Scientist: Which surface of the target does this antibody Fv cover?

Colleague: A patch of loops, strands and helix ends on a bacterial protein, the transposase IS110-like N-terminal domain-containing protein. All structures and outcomes here are computed predictions, not measurements.

Scientist: The target sequence is: MNFGPVAGIDVSKSFSDMCILSPDNQIFAQTKIYHDSTSMKHAEALLKKAADAFGSRPAVVMEATSHYHLSLFQFFSDCGYDVLVVNPLQSSSMKDFSI

The starting design is: VH: QVQLVQSGAEVKKPGSSVKVSCKSSGGTFKNQVISWVRQAPGQGLDWMGGIYVRNGKTAYAQKFQGRVTISADIFSNTAYMELNSLTSEDTAVYFCARNQPELSISALAVWGQGTTVTVSS VL: QSALTQPPAVSGTPGQRVTISCSGSDSNIGIGNVNWYQQFPGTAPKLLIYSNKNRPSVVPDRFSGSKSGTSASLAISGLQSEDEAEYYCAAAMAISAFPVFGGGTQLTVL

Predicted structure:
Amino acid sequence: MNFGPVAGIDVSKSFSDMCILSPDNQIFAQTKIYHDSTSMKHAEALLKKAADAFGSRPAVVMEATSHYHLSLFQFFSDCGYDVLVVNPLQSSSMKDFSI
Amino acid sequence: QVQLVQSGAEVKKPGSSVKVSCKSSGGTFKNQVISWVRQAPGQGLDWMGGIYVRNGKTAYAQKFQGRVTISADIFSNTAYMELNSLTSEDTAVYFCARNQPELSISALAVWGQGTTVTVSS
Amino acid sequence: QSALTQPPAVSGTPGQRVTISCSGSDSNIGIGNVNWYQQFPGTAPKLLIYSNKNRPSVVPDRFSGSKSGTSASLAISGLQSEDEAEYYCAAAMAISAFPVFGGGTQLTVL
Repeated sequence: MNFGPVAGIDVSKSFSDMCILSPDNQIFAQTKIYHDSTSMKHAEALLKKAADAFGSRPAVVMEATSHYHLSLFQFFSDCGYDVLVVNPLQSSSMKDFSI
Repeated sequence: QVQLVQSGAEVKKPGSSVKVSCKSSGGTFKNQVISWVRQAPGQGLDWMGGIYVRNGKTAYAQKFQGRVTISADIFSNTAYMELNSLTSEDTAVYFCARNQPELSISALAVWGQGTTVTVSS
Repeated sequence: QSALTQPPAVSGTPGQRVTISCSGSDSNIGIGNVNWYQQFPGTAPKLLIYSNKNRPSVVPDRFSGSKSGTSASLAISGLQSEDEAEYYCAAAMAISAFPVFGGGTQLTVL
């Protein structure tokens, strides 16, 4: 059960898709992250906009994929976000509960 | 300055219910997550549940599921916790606490003074 | 029944450094954040450390937090008699419905 906005990140080899949901489960913003510093900073700027709009920092959720998620995990963790990394089996099960 | 002020001590009989209030002043109440945490005499902290005031969504610890109801009233800036079917094992100090959501969703930054609930026959 | 294990007691003398451990699992500390609380007898807990290592501005810098793997640690350097209190770790997962507390550690200043 989430007590604030949530950013879901669908991690892949070439890029990742981020979707920021409001506390009411409506899409606030979406972007692609190409795993370079410029696009990751843009993604954080959207997280900050969501934090301003909803009065709380988004939780960041991503799936573990071989090694492609590691730079995203490190970046958002260093920025001070609460980050959850789930494996593919857990990710499939979590889709049954909500996002 | 942000404060949480709770209702006064209560003495209850087994089988009854108790409803504790927690009034928030300062900050934006709507953006807060209000948690309820109890502490039995000589024991540790035991999270009961919480509410995200903006949308009214609640979560409860498994051991209290079905006995506890948490609510909030935006117009009075007050959160409530109601615990049903009381037994002597529910004798404890009940705290409300809130986050500071611009820094951390989960950290309980501000705590009420506590409400002692005594359950005895 | 806490998912987070703390030693029941720790002691030190004034001026020393003490640490309080908090052991969890992949499903709490491993994927989440750790907060620390200080509680004096008869009072409400007070937030000491949030998001593993961050201090609220009112907390002296002799308090520090760290996290490694499935464990967390609170360190108190320059121990003072007023640090004698109960200390709790808590794990909070980004999407979990259940923040969890450790069992608490009584710090005695000898």

Numbering is sequential along each chain. Binder residues are marked heavy or light; the rest belong to the target. Is heavy E102->D, in CDR-H3, harmful or helpful?

Colleague: The starting design has no reliable placement, so the glutamate's contacts are unknown. The mutation is predicted to be very helpful, and this variant becomes the working design. The aspartate makes a backbone hydrogen bond to R57. Perhaps its shorter side chain lets the loop settle.

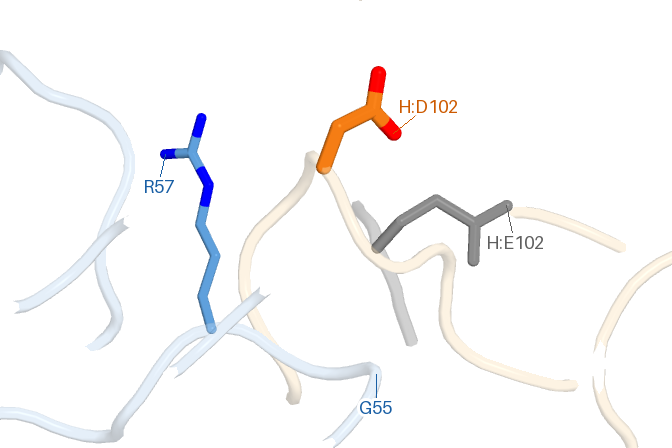
Heavy E102->D beside G55 and R57, with the old side chain gray, the new one orange and target residues blue. Only one of the repeated predictions is pictured each time, with dashes for its possible hydrogen bonds; the description keeps to bonds found in a majority of the models.

Scientist: Heavy I105 rests against F3 and S56, and its backbone bonds to D82. Is heavy I105->Y worth pursuing?

Colleague: No, predicted binding is far worse. Tyrosine touches F3 and G4 but loses S56 and D82. This version of the loop may accommodate the ring poorly.

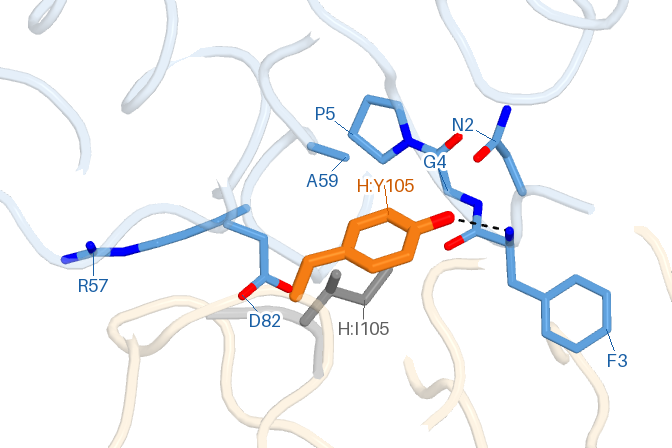
Heavy I105->Y with F3, G4 and D82.

Scientist: Light A97, in CDR-L3, only grazes the target's I99. Rate light A97->P: helps, hurts, or neutral?

Colleague: It helps, by prediction, and is kept. Proline lies against F3, while light N54 gains contact with G80 and light A94 with V83. Its rigid, nonpolar ring probably suits the phenylalanine.

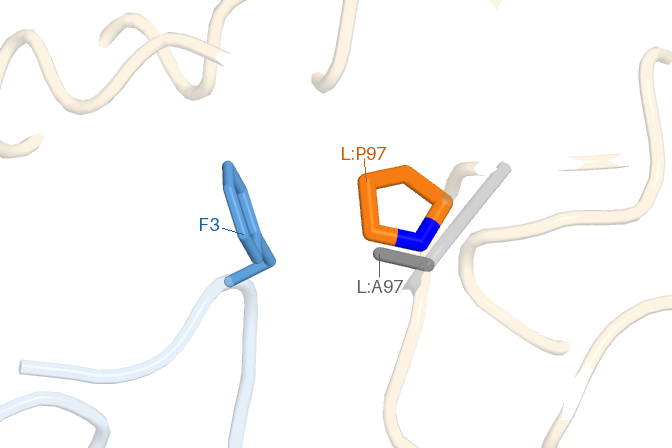
Light A97->P beside F3, with the old binder laid onto the new pose.

Scientist: Heavy L103 pairs backbones with R57, heavy S106 skims D82, and light S51 in CDR-L2 hydrogen-bonds to G80 and D82. After heavy L103->K, heavy S106->M and light S51->T, is binding more or less avid?

Colleague: Much less avid, the predictions say. Lysine and methionine hardly reach R57 and D82, respectively, and threonine keeps G80 but loses D82. Larger residues may crowd that aspartate, though no single mutation can be blamed.

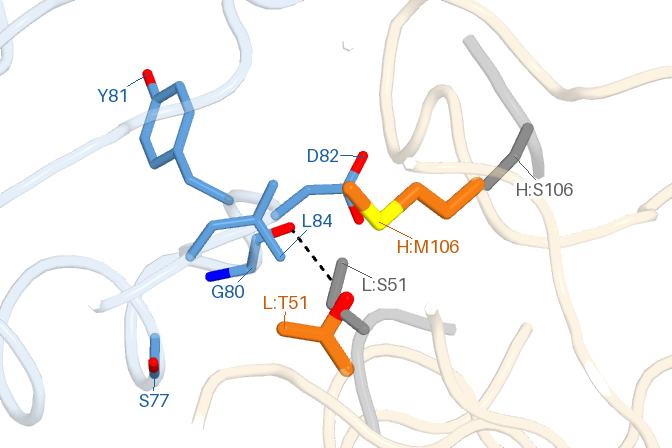
Light S51->T and heavy S106->M near G80, Y81 and D82.

Scientist: With light P97 in place, heavy I105 still touches F3 and S56. Is heavy I105->Y harmful or helpful here?

Colleague: Harmful, as modelled. The ring contacts F3, G4, A59 and D82, and heavy S106 gains bonds to D82. However, heavy N99 loses its bond to G55 and heavy P101 its bond to R57, suggesting that the loop shifts to make room.

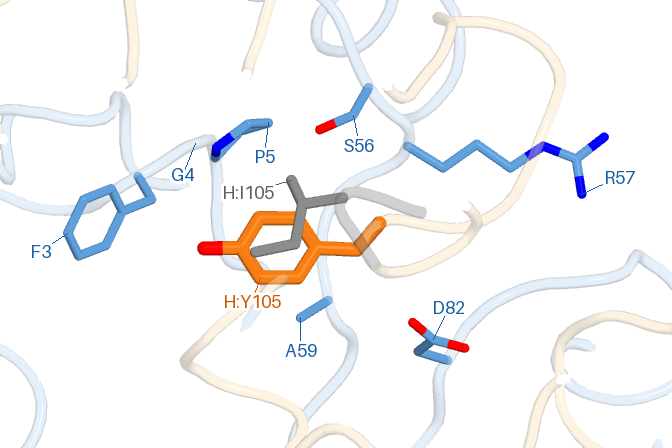
Heavy I105->Y among F3, G4, A59 and D82.

Scientist: Heavy N31, in CDR-H1, bonds to the A53 backbone and sits against F54 and G55. Is heavy N31->R worth pursuing?

Colleague: No, it is expected to bind far worse. Arginine reaches the D52 and A53 backbones, but CDR-H2 loses contacts with G4, A53 and N2. The long side chain may displace that neighbouring loop.

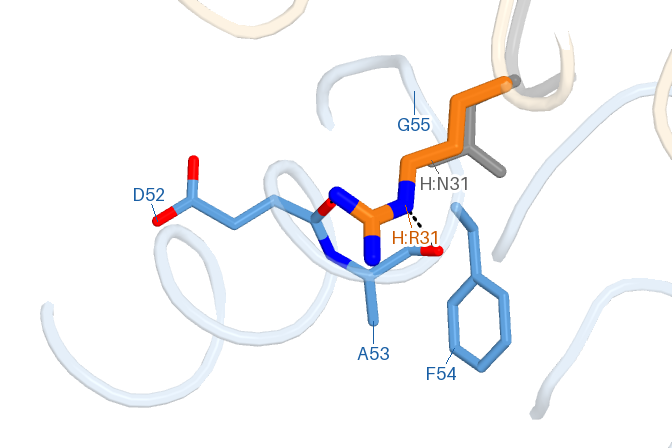
Heavy N31->R beside D52, A53, F54 and G55.

Scientist: Heavy P101 leans on G55 and pairs backbones with R57. How would you rate heavy P101->A?

Colleague: It hurts predicted binding. Alanine keeps both interactions, while light A94 leaves V83 and heavy S106 gains a bond to D82. These contacts don't clearly explain the decline.

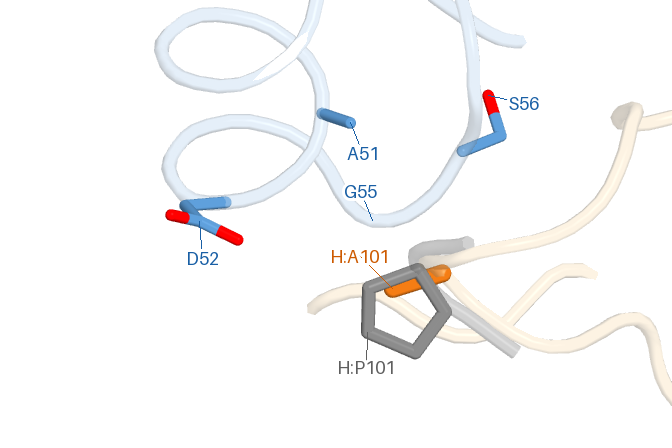
Heavy P101->A near G55 and S56.

Scientist: Heavy N55, in CDR-H2, hydrogen-bonds to the N2 backbone. After heavy N55->F, does the antibody bind more or less avidly?

Colleague: Less avidly, by prediction. Phenylalanine meets M1, P23 and D24, but its ring cannot supply that hydrogen bond, and heavy Y52 loses G4. A small polar group seems better suited here.

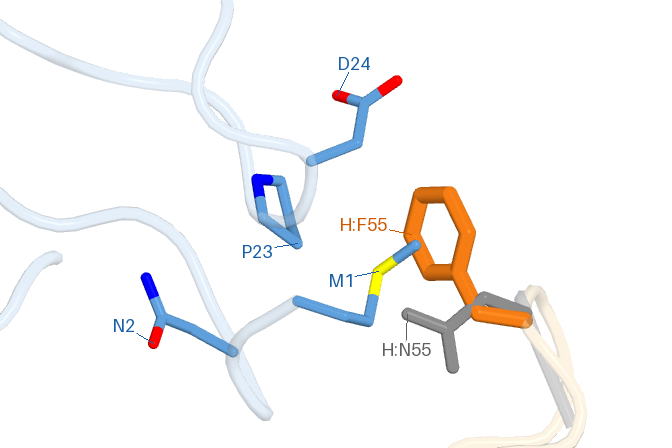
Heavy N55->F with M1, N2, P23 and D24.

Scientist: Heavy N99, in CDR-H3, bonds to the G55 backbone. Is heavy N99->R harmful or helpful?

Colleague: Harmful to computed binding. Arginine bonds to the F3, F54 and G55 backbones, but heavy S104 loses its bond to D82 and light N33 its bond to V83. In this setting, fitting it in may cost more than it gains.

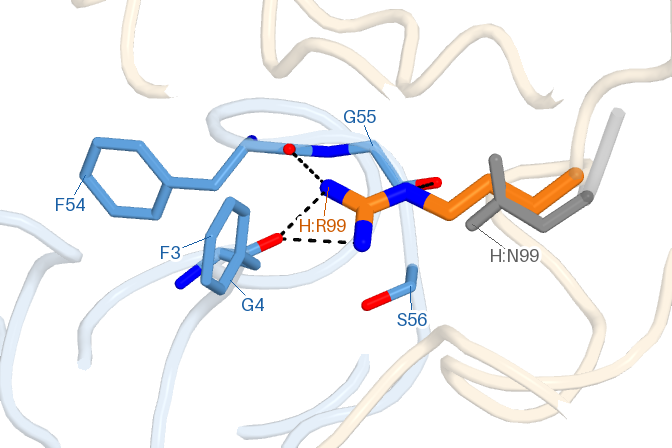
Heavy N99->R among F3, F54, G55 and S56.

Scientist: Heavy A59, in CDR-H2, touches F3. Is the heavy A59->W variant worth pursuing?

Colleague: No, modelled binding falls sharply. Tryptophan still touches only F3, and light N33 loses its bond to V83. There is probably too little room for so large a ring.

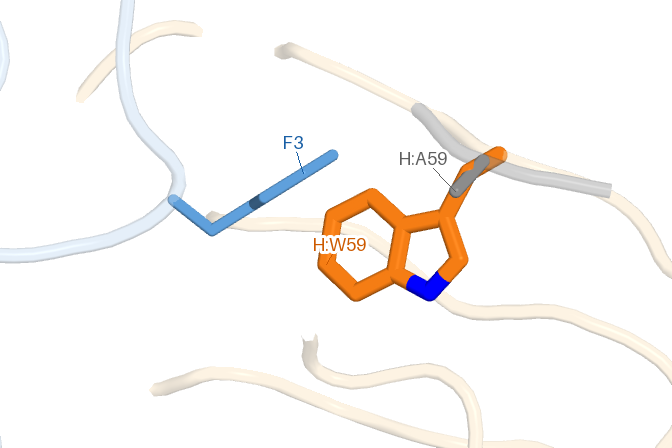
Heavy A59->W beside F3.

Scientist: Heavy N99 bonds to G55, heavy Q100 brushes G55 and S56, and heavy I105 contacts F3 and S56. Rate heavy N99->R, heavy Q100->R and heavy I105->Y together.

Colleague: They help predicted binding, and all enter the working design. Heavy R99 bonds to the F3 backbone and rests on S56, heavy R100 remains peripheral, and heavy Y105 spreads over F3, G4, P5, A59 and D82. Heavy S106 gains bonds to D82. Since heavy R99 and heavy Y105 each hurt alone, the mutations seem to depend on one another, and none earns individual credit.

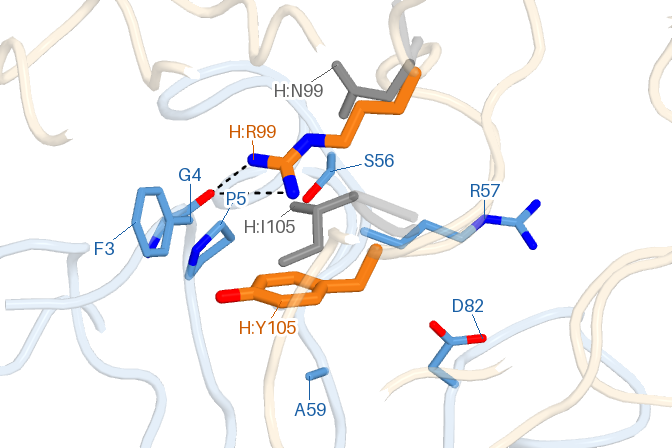
Heavy I105->Y and heavy N99->R with F3, P5, S56 and D82.

Scientist: Heavy N31 bonds to A53, heavy R100 skims G55 and S56, and heavy Y105 covers that broad patch. After heavy N31->D, heavy R100->Y and heavy Y105->F, is binding more or less avid?

Colleague: Less avid, as computed. Aspartate loses the A53 bond, the new tyrosine finds no lasting contact, and phenylalanine misses P5. Removing the asparagine's hydrogen-bond donor or the old tyrosine's hydroxyl could matter, but the effects can't be separated.

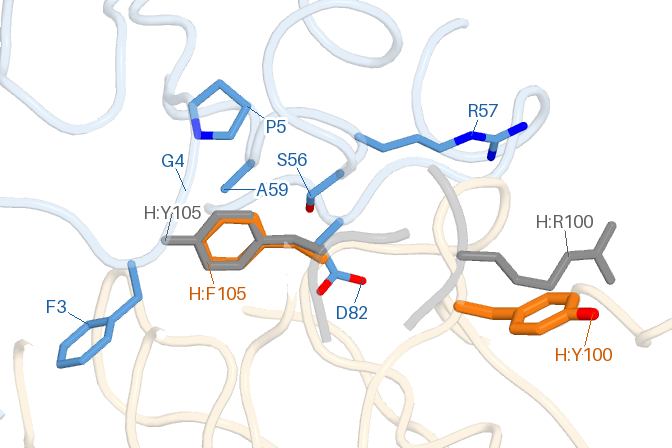
Heavy Y105->F and heavy R100->Y with F3, P5, S56 and D82.

Scientist: In the working design, heavy N31 bonds to A53, heavy R99 bonds to F3, and heavy Y105 bridges F3 and D82. Are heavy N31->R, heavy R99->N and heavy Y105->A harmful or helpful?

Colleague: Very harmful, according to the predictions. Arginine keeps the A53 bond and asparagine returns to G55, but alanine merely grazes S56. CDR-H2 loses the same contacts as with heavy N31->R alone, so both that disturbance and the missing ring may contribute.

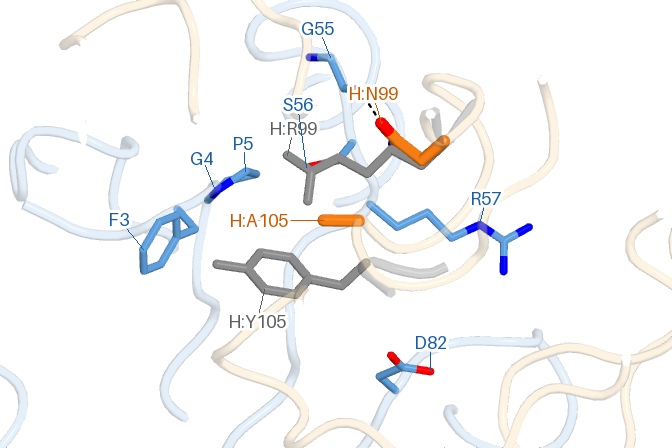
Heavy Y105->A and heavy R99->N near F3, G55, S56 and D82.

Scientist: Heavy P101 and heavy L103 pair backbones with R57, while light K53 bonds to S77 and forms a salt bridge with D78. Is a variant with heavy P101->S, heavy L103->H and light K53->R worth pursuing?

Colleague: Not for predicted binding, which is about unchanged, so the working design stays. Those R57 and S77 bonds disappear, but serine still touches G55 and arginine keeps the salt bridge. New contacts, including heavy Y105 with P58 and light I31 with V85, may compensate.

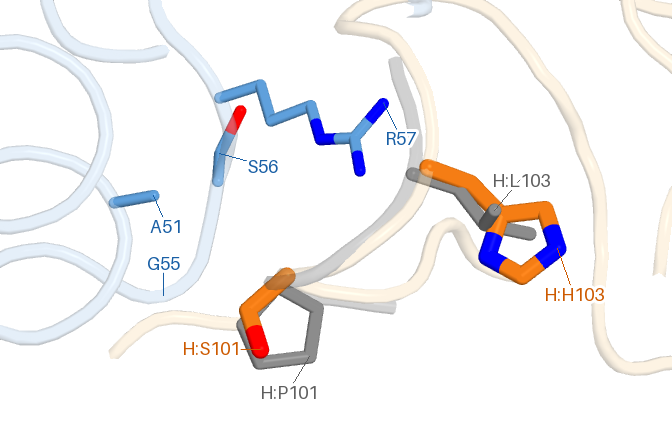
Heavy P101->S and heavy L103->H beside G55, S56 and R57.

Scientist: Heavy L103 bonds to R57, heavy S106 to D82, and light S51 to G80, Y81 and D82. Rate heavy L103->I, heavy S106->E and light S51->T.

Colleague: They hurt modelled binding badly. Isoleucine loses R57, glutamate scarcely meets D82 and L84, and threonine retains only D82. A negative charge near that aspartate is plausibly repelled, though this variant doesn't isolate the cause.

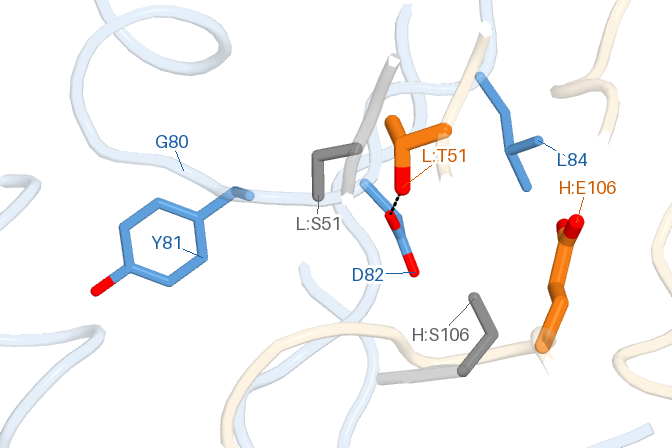
Light S51->T and heavy S106->E near G80, Y81, D82 and L84.

Scientist: Which design comes out best overall?

Colleague: The one carrying heavy E102->D, light A97->P, heavy N99->R, heavy Q100->R and heavy I105->Y, which is predicted to bind far better than the start. Its sequence is: VH: QVQLVQSGAEVKKPGSSVKVSCKSSGGTFKNQVISWVRQAPGQGLDWMGGIYVRNGKTAYAQKFQGRVTISADIFSNTAYMELNSLTSEDTAVYFCARRRPDLSYSALAVWGQGTTVTVSS VL: QSALTQPPAVSGTPGQRVTISCSGSDSNIGIGNVNWYQQFPGTAPKLLIYSNKNRPSVVPDRFSGSKSGTSASLAISGLQSEDEAEYYCAAAMAISPFPVFGGGTQLTVL

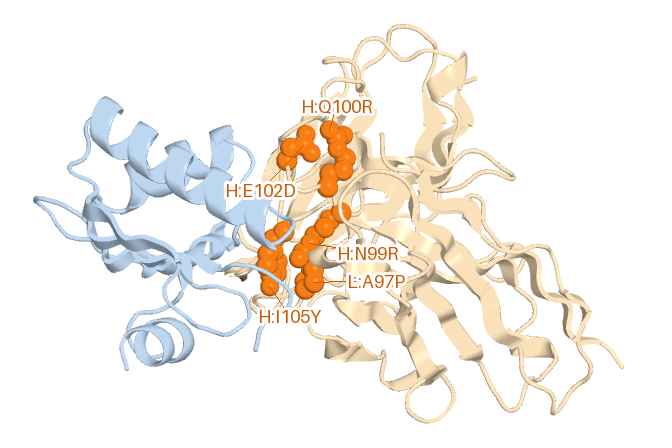
The whole final complex, with the target pale blue, the binder pale orange and side chains that differ from the start as orange spheres.

Scientist: What does this target want from a binder?

Colleague: The predictions favor rings around F3, supplied by heavy Y52, heavy Y105, light P97 and light F98. They also favor hydrogen bonds to exposed target backbone, from compact asparagines at heavy 31 and heavy 55, and aspartate over glutamate at heavy 102, beside R57. Around D82, they point to small hydroxyl side chains: heavy S104, heavy S106 and light S51. A positive residue at light 53 pairs with D78.

They argue against bulk at heavy 31, heavy 55 and heavy 59 and, less certainly, against enlarging the serines near D82. Heavy R99 and heavy Y105 pay off as a group with heavy R100, so avoid adding either alone. A larger side chain's new contacts always need weighing against those its neighbours lose.